# Reshaping a minibinder against a DUF4363 family protein

A methionine sits on a loop at one end of a binding site otherwise built largely from helices, where glutamates and arginines mingle with small hydrophobic patches. The site belongs to a DUF4363 family protein from Paenalkalicoccus suaedae, and the sequence here may be just one domain of it.

Target sequence: MLITIVLILSFSLYQSQKELDHQYSRALYQTVLATDQFATYLEDSPESNSNIEIYSLTVTNATRNVYGFNSDMSERNREYRELFSDYETAFIEFQEDNVSVEQLASTVRELHTKLMEDYESQ

The binder is a 72-residue minibinder that meets the target with two helices.

Starting binder sequence: SEALLRIAQHEARPDKLKALYQALQIRAIIARQQGASPEEMKSIRDQMKETLKAIDQEYEKIDAIVDALKNS

Co-folded model of the target and the binder:
């Protein structure tokens, strides 16, 4: 009786962990896509800035989902916070003409590369 | 357990500040579509800057707690 209950609970925990891993992999992939799309936009269409806030919001939304799967105590989230803070700062400085479109694109591409590395290691 | 509670309290503050930042991003999109002045757009950007600074400050507090736990 007790052994059966322990096995059922263990299986339920295992299934829950597998689902969380799958959802985390999807969150990473969505952020990889968002950063690639924004970097490509910046690299290809610098004269059309009317959509730039929408691209930036899309990246922010995607990274927020990735944060939600990791503890704020984790070294991975500490590393992501640094990269994301650098990106958001570069975005605001670009809008103030203190950072070039090429510098912003490079910053977005660096974030993309880190996210892609982590996605591929899943 | 007190350290875990302090971490949980601080984690909630960054989430509220991140939500504020996203609301400011949406506000910037709407303002630009409505033809907001450069002064209004700068005001939104200044609030975004202050919000990012506040987020970083809250994470510095969390990092200090985590580092203290690792050293104890």
């Amino acid at each position: 009786m007790l052994i059966t209950i322990v096995l059922i609970l263990s299986f339920s925990l295992y299934q829950s962990q597998k689902e969380l891993d799958h959802q985390y992999s999807r969150a990473l992939y969505q952020t990889v896509l968002a950063t690639d799309q924004f970097a490509t936009y910046l690299e290809d269409s610098p004269e059309s800035n009317s959509n730039i806030e929408i691209y930036s919001l899309t990246v922010t939304n995607a990274t927020r989902n990735v944060y939600g799967f990791n503890s704020d105590m984790s070294e991975r989230n500490r590393e992501y916070r640094e990269l994301f803070s650098d990106y958001e700062t570069a975005f605001i400085e670009f809008q103030e003409d203190n950072v070039s479109v090429e510098q912003l694109a490079s910053t977005v591409r660096e974030l993309h590369t880190k996210l892609m590395e982590d996605y591929e290691s899943q | 357990s007190e350290a875990l509670l302090r971490i949980a309290q601080h984690e909630a503050r960054p989430d509220k500040l991140k939500a504020l930042y996203q609301a400011l991003q949406i506000r910037a999109i709407i303002a630009r579509q409505q033809g907001a002045s450069p002064e209004e757009m700068k005001s939104i950007r200044d609030q975004m800057k202050e919000t990012l600074k506040a987020i970083d400050q809250e994470y510095e507090k969390i990092d200090a707690i985590v580092d203290a736990l690792k050293n104890s």

All structures and binding outcomes here are computed predictions, not measurements. Each variant is compared with the parent sequence, the best design so far. Mutated positions always belong to the binder.

## Y21→R and M48→F

Y21, on helix 1, lies against the target's E88 and hydrogen-bonds to it. M48, on helix 2, touches the target's I92. If the binder takes Y21→R and M48→F, it is predicted to bind much less strongly.

R21 forms a salt bridge with E88 and F48 still meets I92, but the binder's K18 loses the target's Y67. The contacts do not explain so large a drop, and either mutation could be responsible.

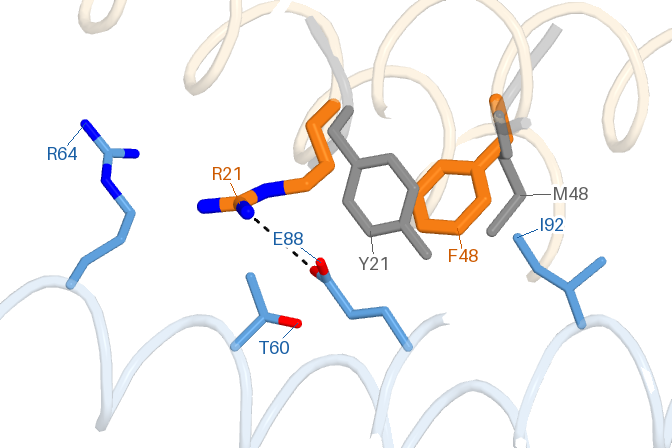
Y21→R and M48→F near the target's E88 and I92, with old side chains gray, new ones orange and target residues blue. Only one of the repeated predictions is pictured each time, with dashes for its possible hydrogen bonds; the text goes by what most predictions agree on, which may be fewer bonds.

## Q22→K

Q22, on helix 1, rests on the target's L57 and hydrogen-bonds to its N61 and R64. Put simply, Q22→K is expected to leave the binder sticking about as tightly as before.

Lysine keeps only the bond to N61, while the binder's K18 settles against R64. Glutamine's other contacts appear replaceable. The parent sequence stays.

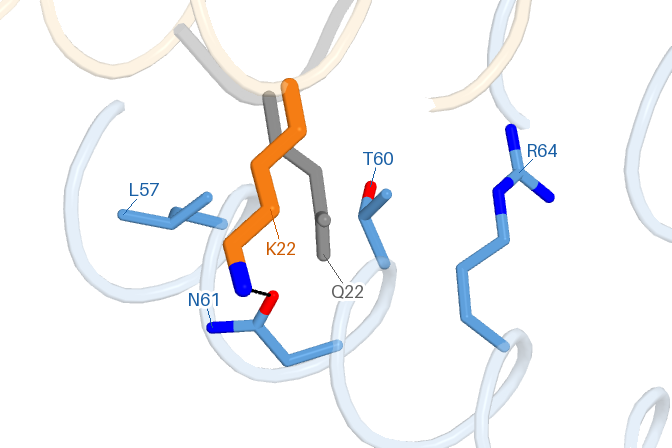
Q22→K beside the target's L57, N61 and R64.

## K49→E and Y59→E

On helix 2, K49 touches the target's I92 and pairs with its E96, while Y59 lies against its D72 and R81. In silico, the affinity of the K49→E, Y59→E variant falls far below that of the parent sequence.

No reliable binding arrangement emerges, so there are no new contacts to inspect. Placing acids near E96 and D72 could cause repulsion, and losing the tyrosine ring may add to the cost.

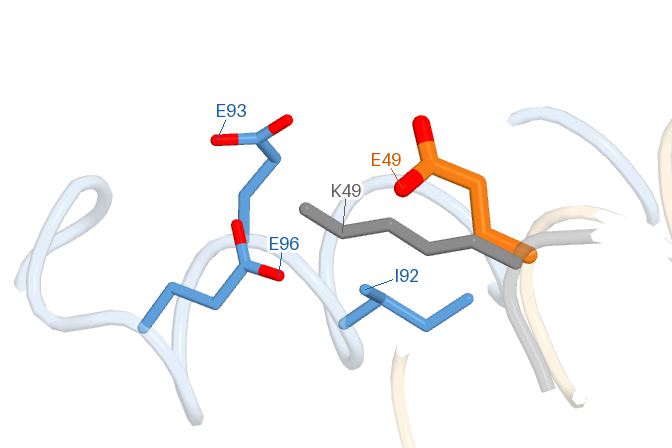
K49→E with the target's I92, E93 and E96.

## Y59→R and V66→T

Y59 contacts the target's D72 and R81, and V66, farther along helix 2, touches the loop methionine, M73. For Y59→R with V66→T, the computed verdict is detrimental.

T66 still reaches M73. R59 hydrogen-bonds to the target's Y67 but also lies close to R81. That meeting of positive charges may be the problem, though the threonine's effect cannot be separated from it.

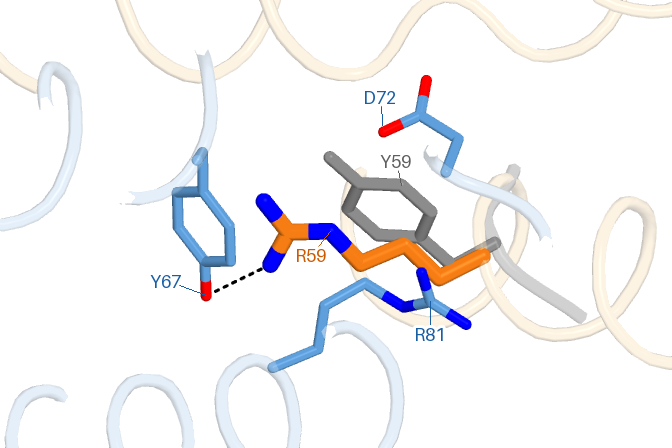
Y59→R among the target's Y67, D72 and R81.

## Q22→W and R32→N

Q22 contacts the target's L57, N61 and R64, while R32, also on helix 1, makes a salt bridge with its E53. The modelled complex with the Q22→W, R32→N variant holds together less tightly than that of the parent sequence.

Tryptophan rests on L57 without glutamine's hydrogen bonds, and the short, neutral N32 hardly reaches E53. Either loss of polar contact could account for the decline.

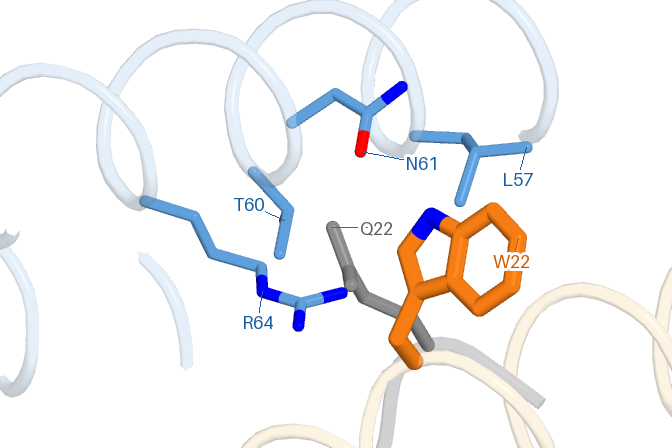
Q22→W near the target's L57, N61 and R64.

## I55→R and L69→I

Neither I55 nor L69, both on helix 2, has a lasting contact with the target. The I55→R, L69→I variant is predicted to bind more avidly than the parent sequence.

R55 reaches the target's E88 and forms a salt bridge as the binder's Y21 lets go of it. The binder's D15 also pairs with the target's R64. I69 stays out of contact, making arginine's reach and charge the likelier explanation, although neither mutation is tested alone. Both are carried forward.

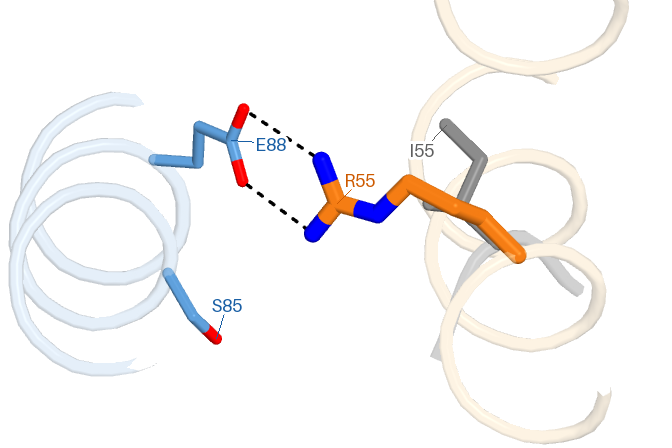
I55→R beside the target's S85 and E88.

## D63→N

D63, on helix 2, forms salt bridges with the target's R78 and R81. If the binder is mutated by D63→N, it is expected to bind about as strongly.

Asparagine has a similar shape without the charge. It still lies against R78 and hydrogen-bonds to R81, which apparently suffices. The parent sequence keeps D63.

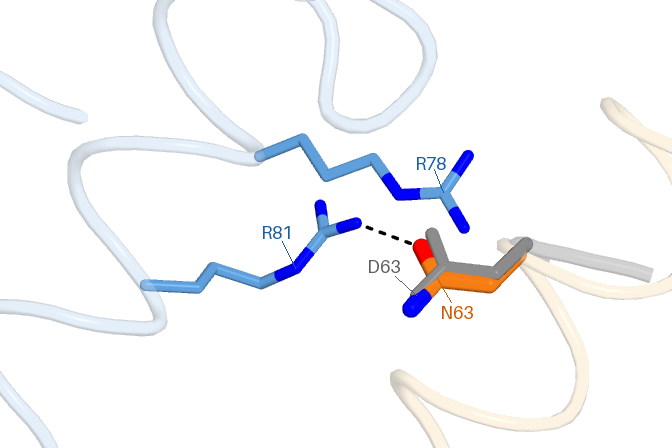
D63→N with the target's R78 and R81.

## I26→F and V66→A

I26, on helix 1, touches the target's L57, and V66 touches its M73. Put simply, I26→F with V66→A leaves the predicted grip about the same.

The larger F26 and smaller A66 keep those partners, although the binder's K70 loses its salt bridge to the target's E75. These hydrophobic contacts seem tolerant of size, unless opposing effects cancel. Neither mutation is kept.

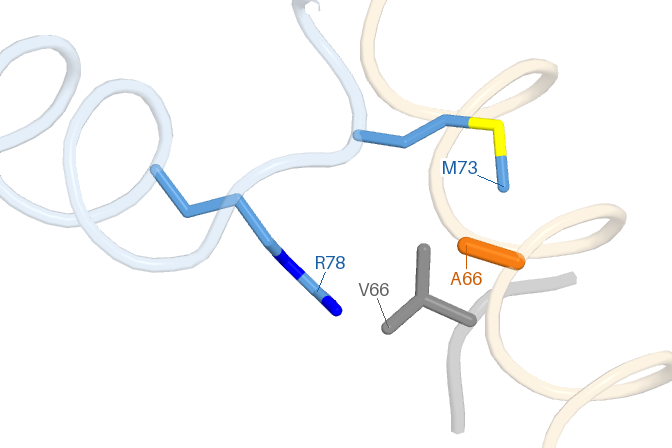
V66→A near the target's M73 and R78.

## R32→Y and R45→L

R32 pairs with the target's E53, and R45, on helix 2, lies against its Q95 and E96. In silico, the affinity of the R32→Y, R45→L variant declines sharply from that of the parent sequence.

Y32 touches the target's S50 instead of E53, and L45 retains only Q95. Removing positive charge from this acidic end of the site is a plausible cause. As with R32→N, the E53 salt bridge disappears, but again a second mutation clouds the blame.

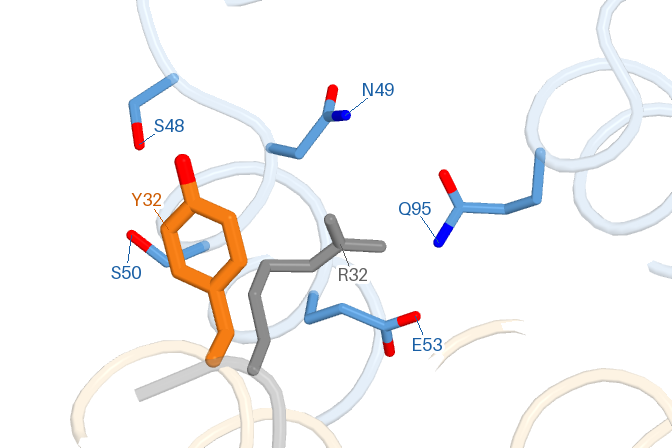
R32→Y near the target's S50 and E53.

## A28→L

A28, on helix 1, only grazes the target's E53. For A28→L, the computed verdict is beneficial.

Leucine extends far enough to rest against E53. Even a glutamate has a nonpolar stretch before its charged tip, and covering it probably improves the fit. Elsewhere, the binder's K49 gains a salt bridge to the target's E93, and its D56 hydrogen-bonds to the target's S85. L28 joins the parent sequence.

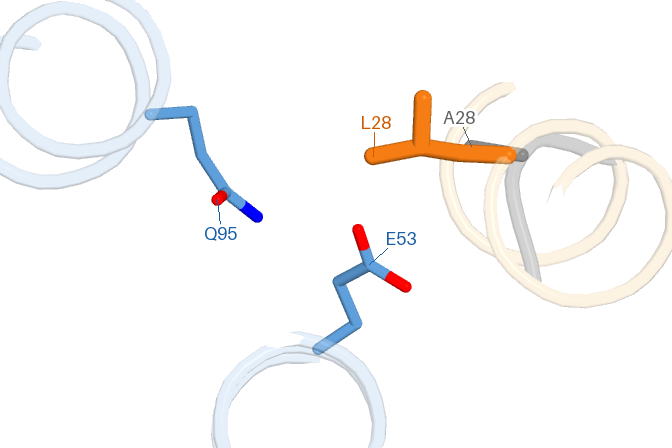
A28→L with the target's E53 and Q95.

## Q25→W and Y59→N

Q25, on helix 1, hydrogen-bonds to the target's S56 and T60 and lies against L57 and T60. Y59 now touches the target's R81. The complex with the Q25→W, Y59→N variant is predicted to be far weaker than that of the parent sequence.

The binder finds no dependable placement. Tryptophan may be too bulky for glutamine's polar niche, and asparagine may be too small to stand in for tyrosine.

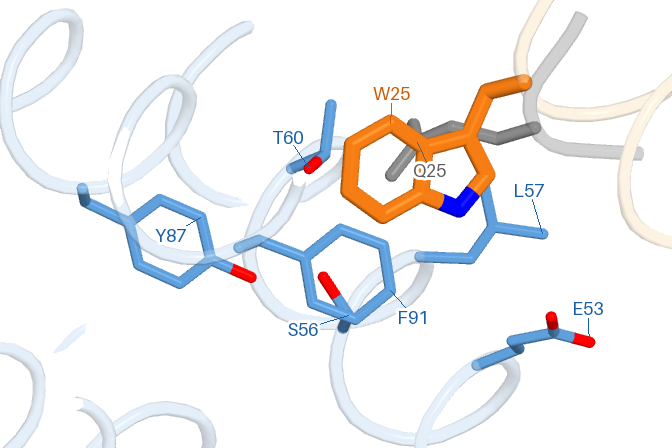
Q25→W among the target's S56, L57 and T60.

## K18→N and Q22→K

K18, on helix 1, touches the target's Y67. Q22 lies against its L57 and T60 and hydrogen-bonds to N61 and R64. By prediction, the K18→N, Q22→K variant is likely to bind more avidly than the parent sequence.

N18 rests against R64 and hydrogen-bonds to it, K22 keeps the bond to N61, and the binder's Y59 now meets Y67. Q22→K alone made little difference in an earlier parent sequence, which points toward N18 or the combination. A neutral hydrogen-bond acceptor may suit R64 better than a lysine does. Both mutations are carried forward.

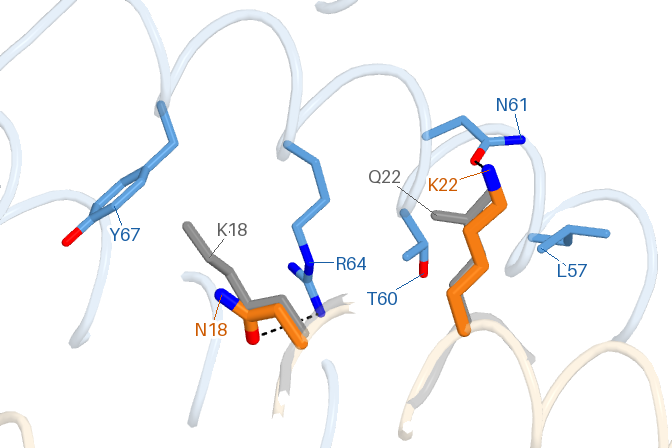
K18→N and Q22→K near the target's N61, R64 and Y67.

## R55→S and Y59→F

R55 pairs with the target's E88 while sitting near its like-charged R64. Y59 lies against the target's Y67 and R81. If the binder takes R55→S and Y59→F, it is predicted to bind much less strongly.

S55 has no stable target contact. F59 keeps R81 but trades Y67 for D72. Losing the E88 salt bridge fits the decline, though the missing tyrosine hydroxyl could matter too.

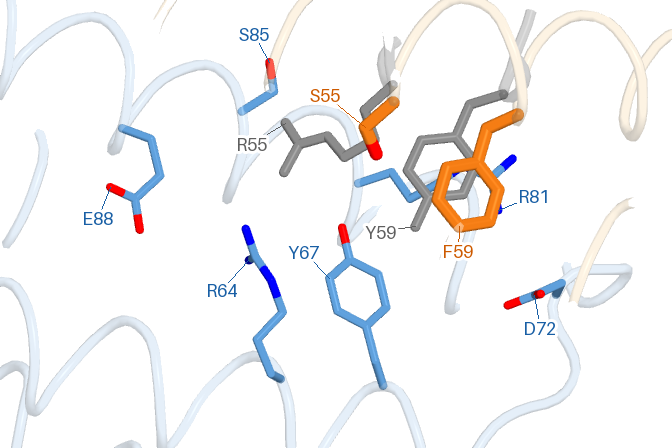
R55→S and Y59→F with the target's Y67, D72, R81 and E88.

## D56→N and K70→N

On helix 2, D56 hydrogen-bonds to the target's S85, and K70 pairs with its E75 while lying near R78. Put simply, D56→N with K70→N is expected to make the binder stick less tightly.

N56 keeps the bond to S85, whereas N70 falls out of contact. The lost salt bridge may contribute, but it also vanished in the I26→F, V66→A variant without evident cost. A neutral amide could simply be a weaker partner for S85 than aspartate.

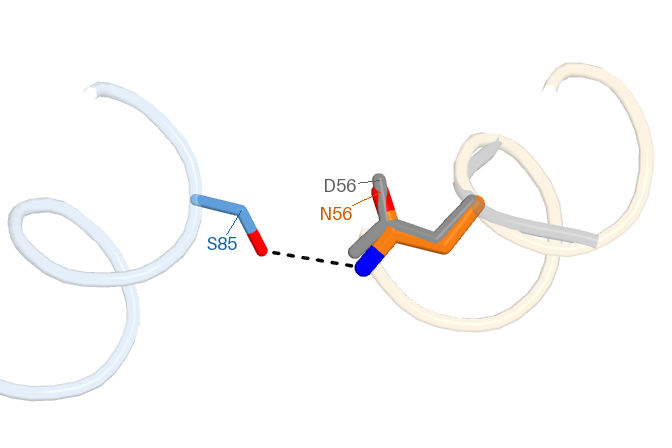
D56→N beside the target's S85.

## N18→F and K22→Q

N18 hydrogen-bonds to the target's R64, and K22 to its N61. In silico, the affinity of the N18→F, K22→Q variant declines relative to the parent sequence.

F18 spreads across the target's T60, R64 and Y67, while Q22 bonds to N61 and R64. The binder's Y59 loses Y67. Since glutamine and lysine were earlier interchangeable at position 22, suspicion falls on the phenylalanine, which cannot hydrogen-bond to R64 and may displace Y59.

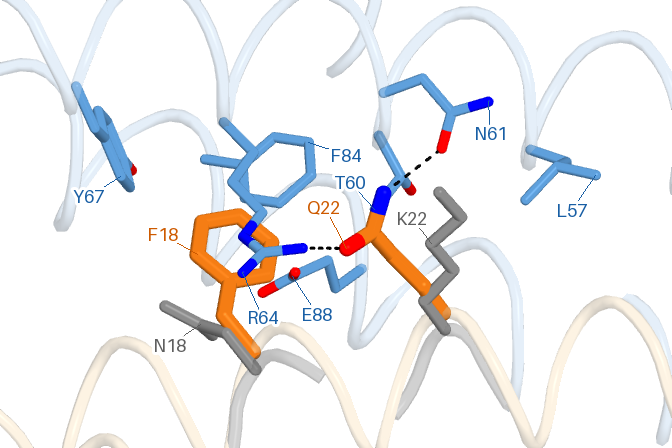
N18→F and K22→Q among the target's T60, N61, R64 and Y67.

## L52→Y

L52, on helix 2, rests against the target's E88. For L52→Y, the computed verdict is detrimental.

Tyrosine keeps E88, reaches the target's T89 and I92, and hydrogen-bonds to T89. Meanwhile the binder's R45 loses I92 and its Y59 loses Y67. The larger ring may gain local contacts at the expense of how the whole helix sits.

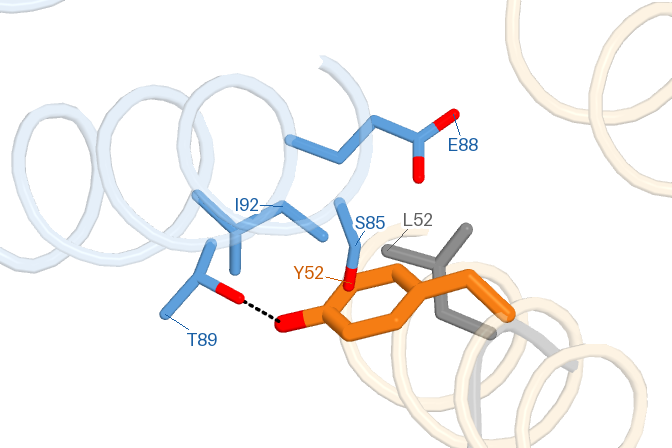
L52→Y with the target's E88, T89 and I92.

## D63→N with N18, K22 and L28 in place

In the current parent sequence, D63 still pairs with the target's R78 and R81. The modelled complex with the D63→N variant is about as tight as that of the parent sequence.

N63 again touches R78 and hydrogen-bonds to R81. Seeing this in two backgrounds strengthens the inference that the charge is dispensable. D63 stays.

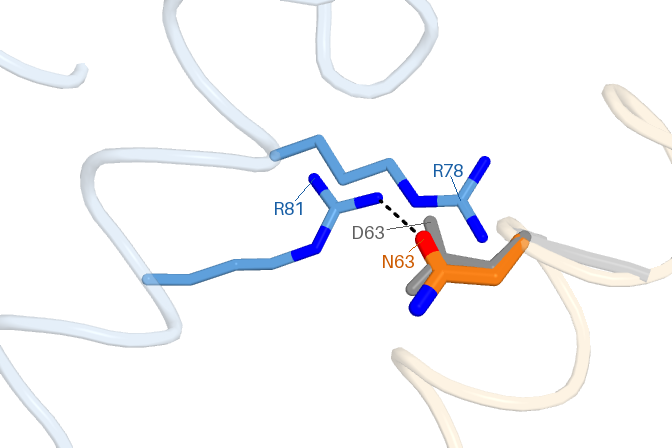
D63→N beside the target's R78 and R81.

## K49→L

K49 lies against the target's I92 and forms salt bridges with its E93 and E96. The K49→L variant is expected to bind about as avidly as the parent sequence.

Leucine preserves the I92 contact, and the binder's K42 takes up a salt bridge with E96, perhaps compensating. Removing this charge seems tolerable, whereas reversing it may not be, judging from the K49→E, Y59→E variant. K49 is retained.

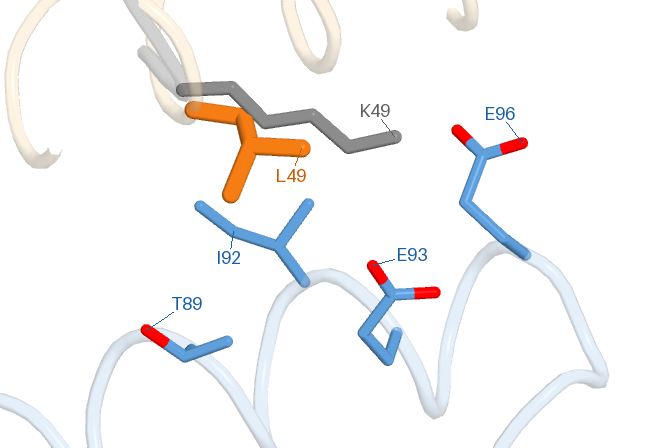
K49→L near the target's I92, E93 and E96.

## K22→E and L52→H

K22 hydrogen-bonds to the target's N61, and L52 touches its E88. If the binder takes K22→E and L52→H, it is predicted to bind less strongly.

E22 keeps N61 and pairs with the target's R64, while H52 hydrogen-bonds to S85 and E88. However, the binder's N18 loses its bond to R64, and its R45 no longer lies against I92 or E96. Glutamate may compete with N18, or histidine may disturb helix 2, as tyrosine seemed to.

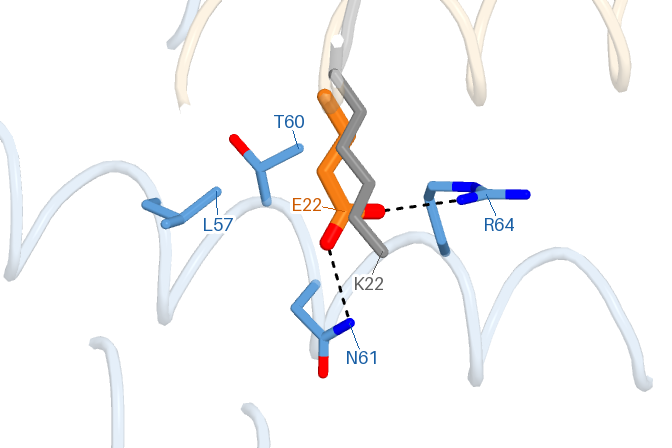
K22→E among the target's L57, T60, N61 and R64.

## What the predictions favor

The best design carries K18→N, Q22→K, A28→L, I55→R and L69→I. It is predicted to bind far better than the starting binder, with a confidently modelled interface.

Final binder sequence: SEALLRIAQHEARPDKLNALYKALQIRLIIARQQGASPEEMKSIRDQMKETLKARDQEYEKIDAIVDAIKNS

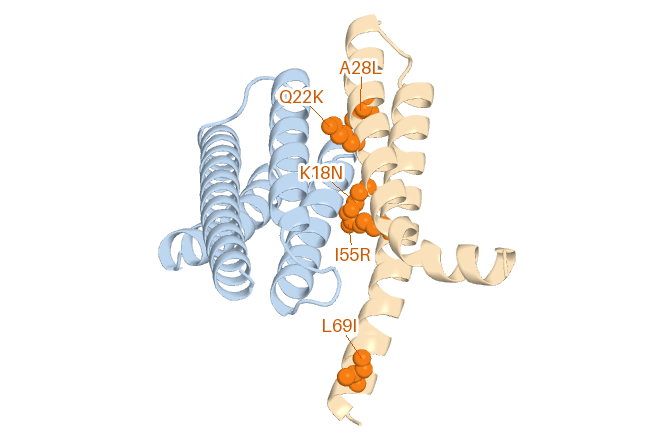
The whole final complex, with the target pale blue, the binder pale orange and side chains that differ from the start as orange spheres.

On helix 1, the predictions favor a small polar N18 facing the target's R64, and lysine or glutamine at position 22 to bond with its N61. The binder's Q25 supplies hydrogen bonds to the target's S56 and T60, while I26 and I29 cover its L57. The target's E53 is best served by leucine at position 28 and arginine at 32.

On helix 2, they favor R45 near the target's E96, compact L52 and long, positive R55 at its E88, and D56 at its S85. Y59 is worth keeping against the target's Y67 and R81: every variant replacing it fares worse, though each carries another mutation. Position 63 accepts aspartate or asparagine, and position 49 accepts lysine or leucine against the target's I92.

The clearest thing to avoid is tyrosine at position 52. Paired mutations also argue, less directly, against aromatic rings at 18 and 25, acid at 49, and stripping the arginines that face the target's glutamates. Added contacts are favored only when the rest of the interface can accommodate them.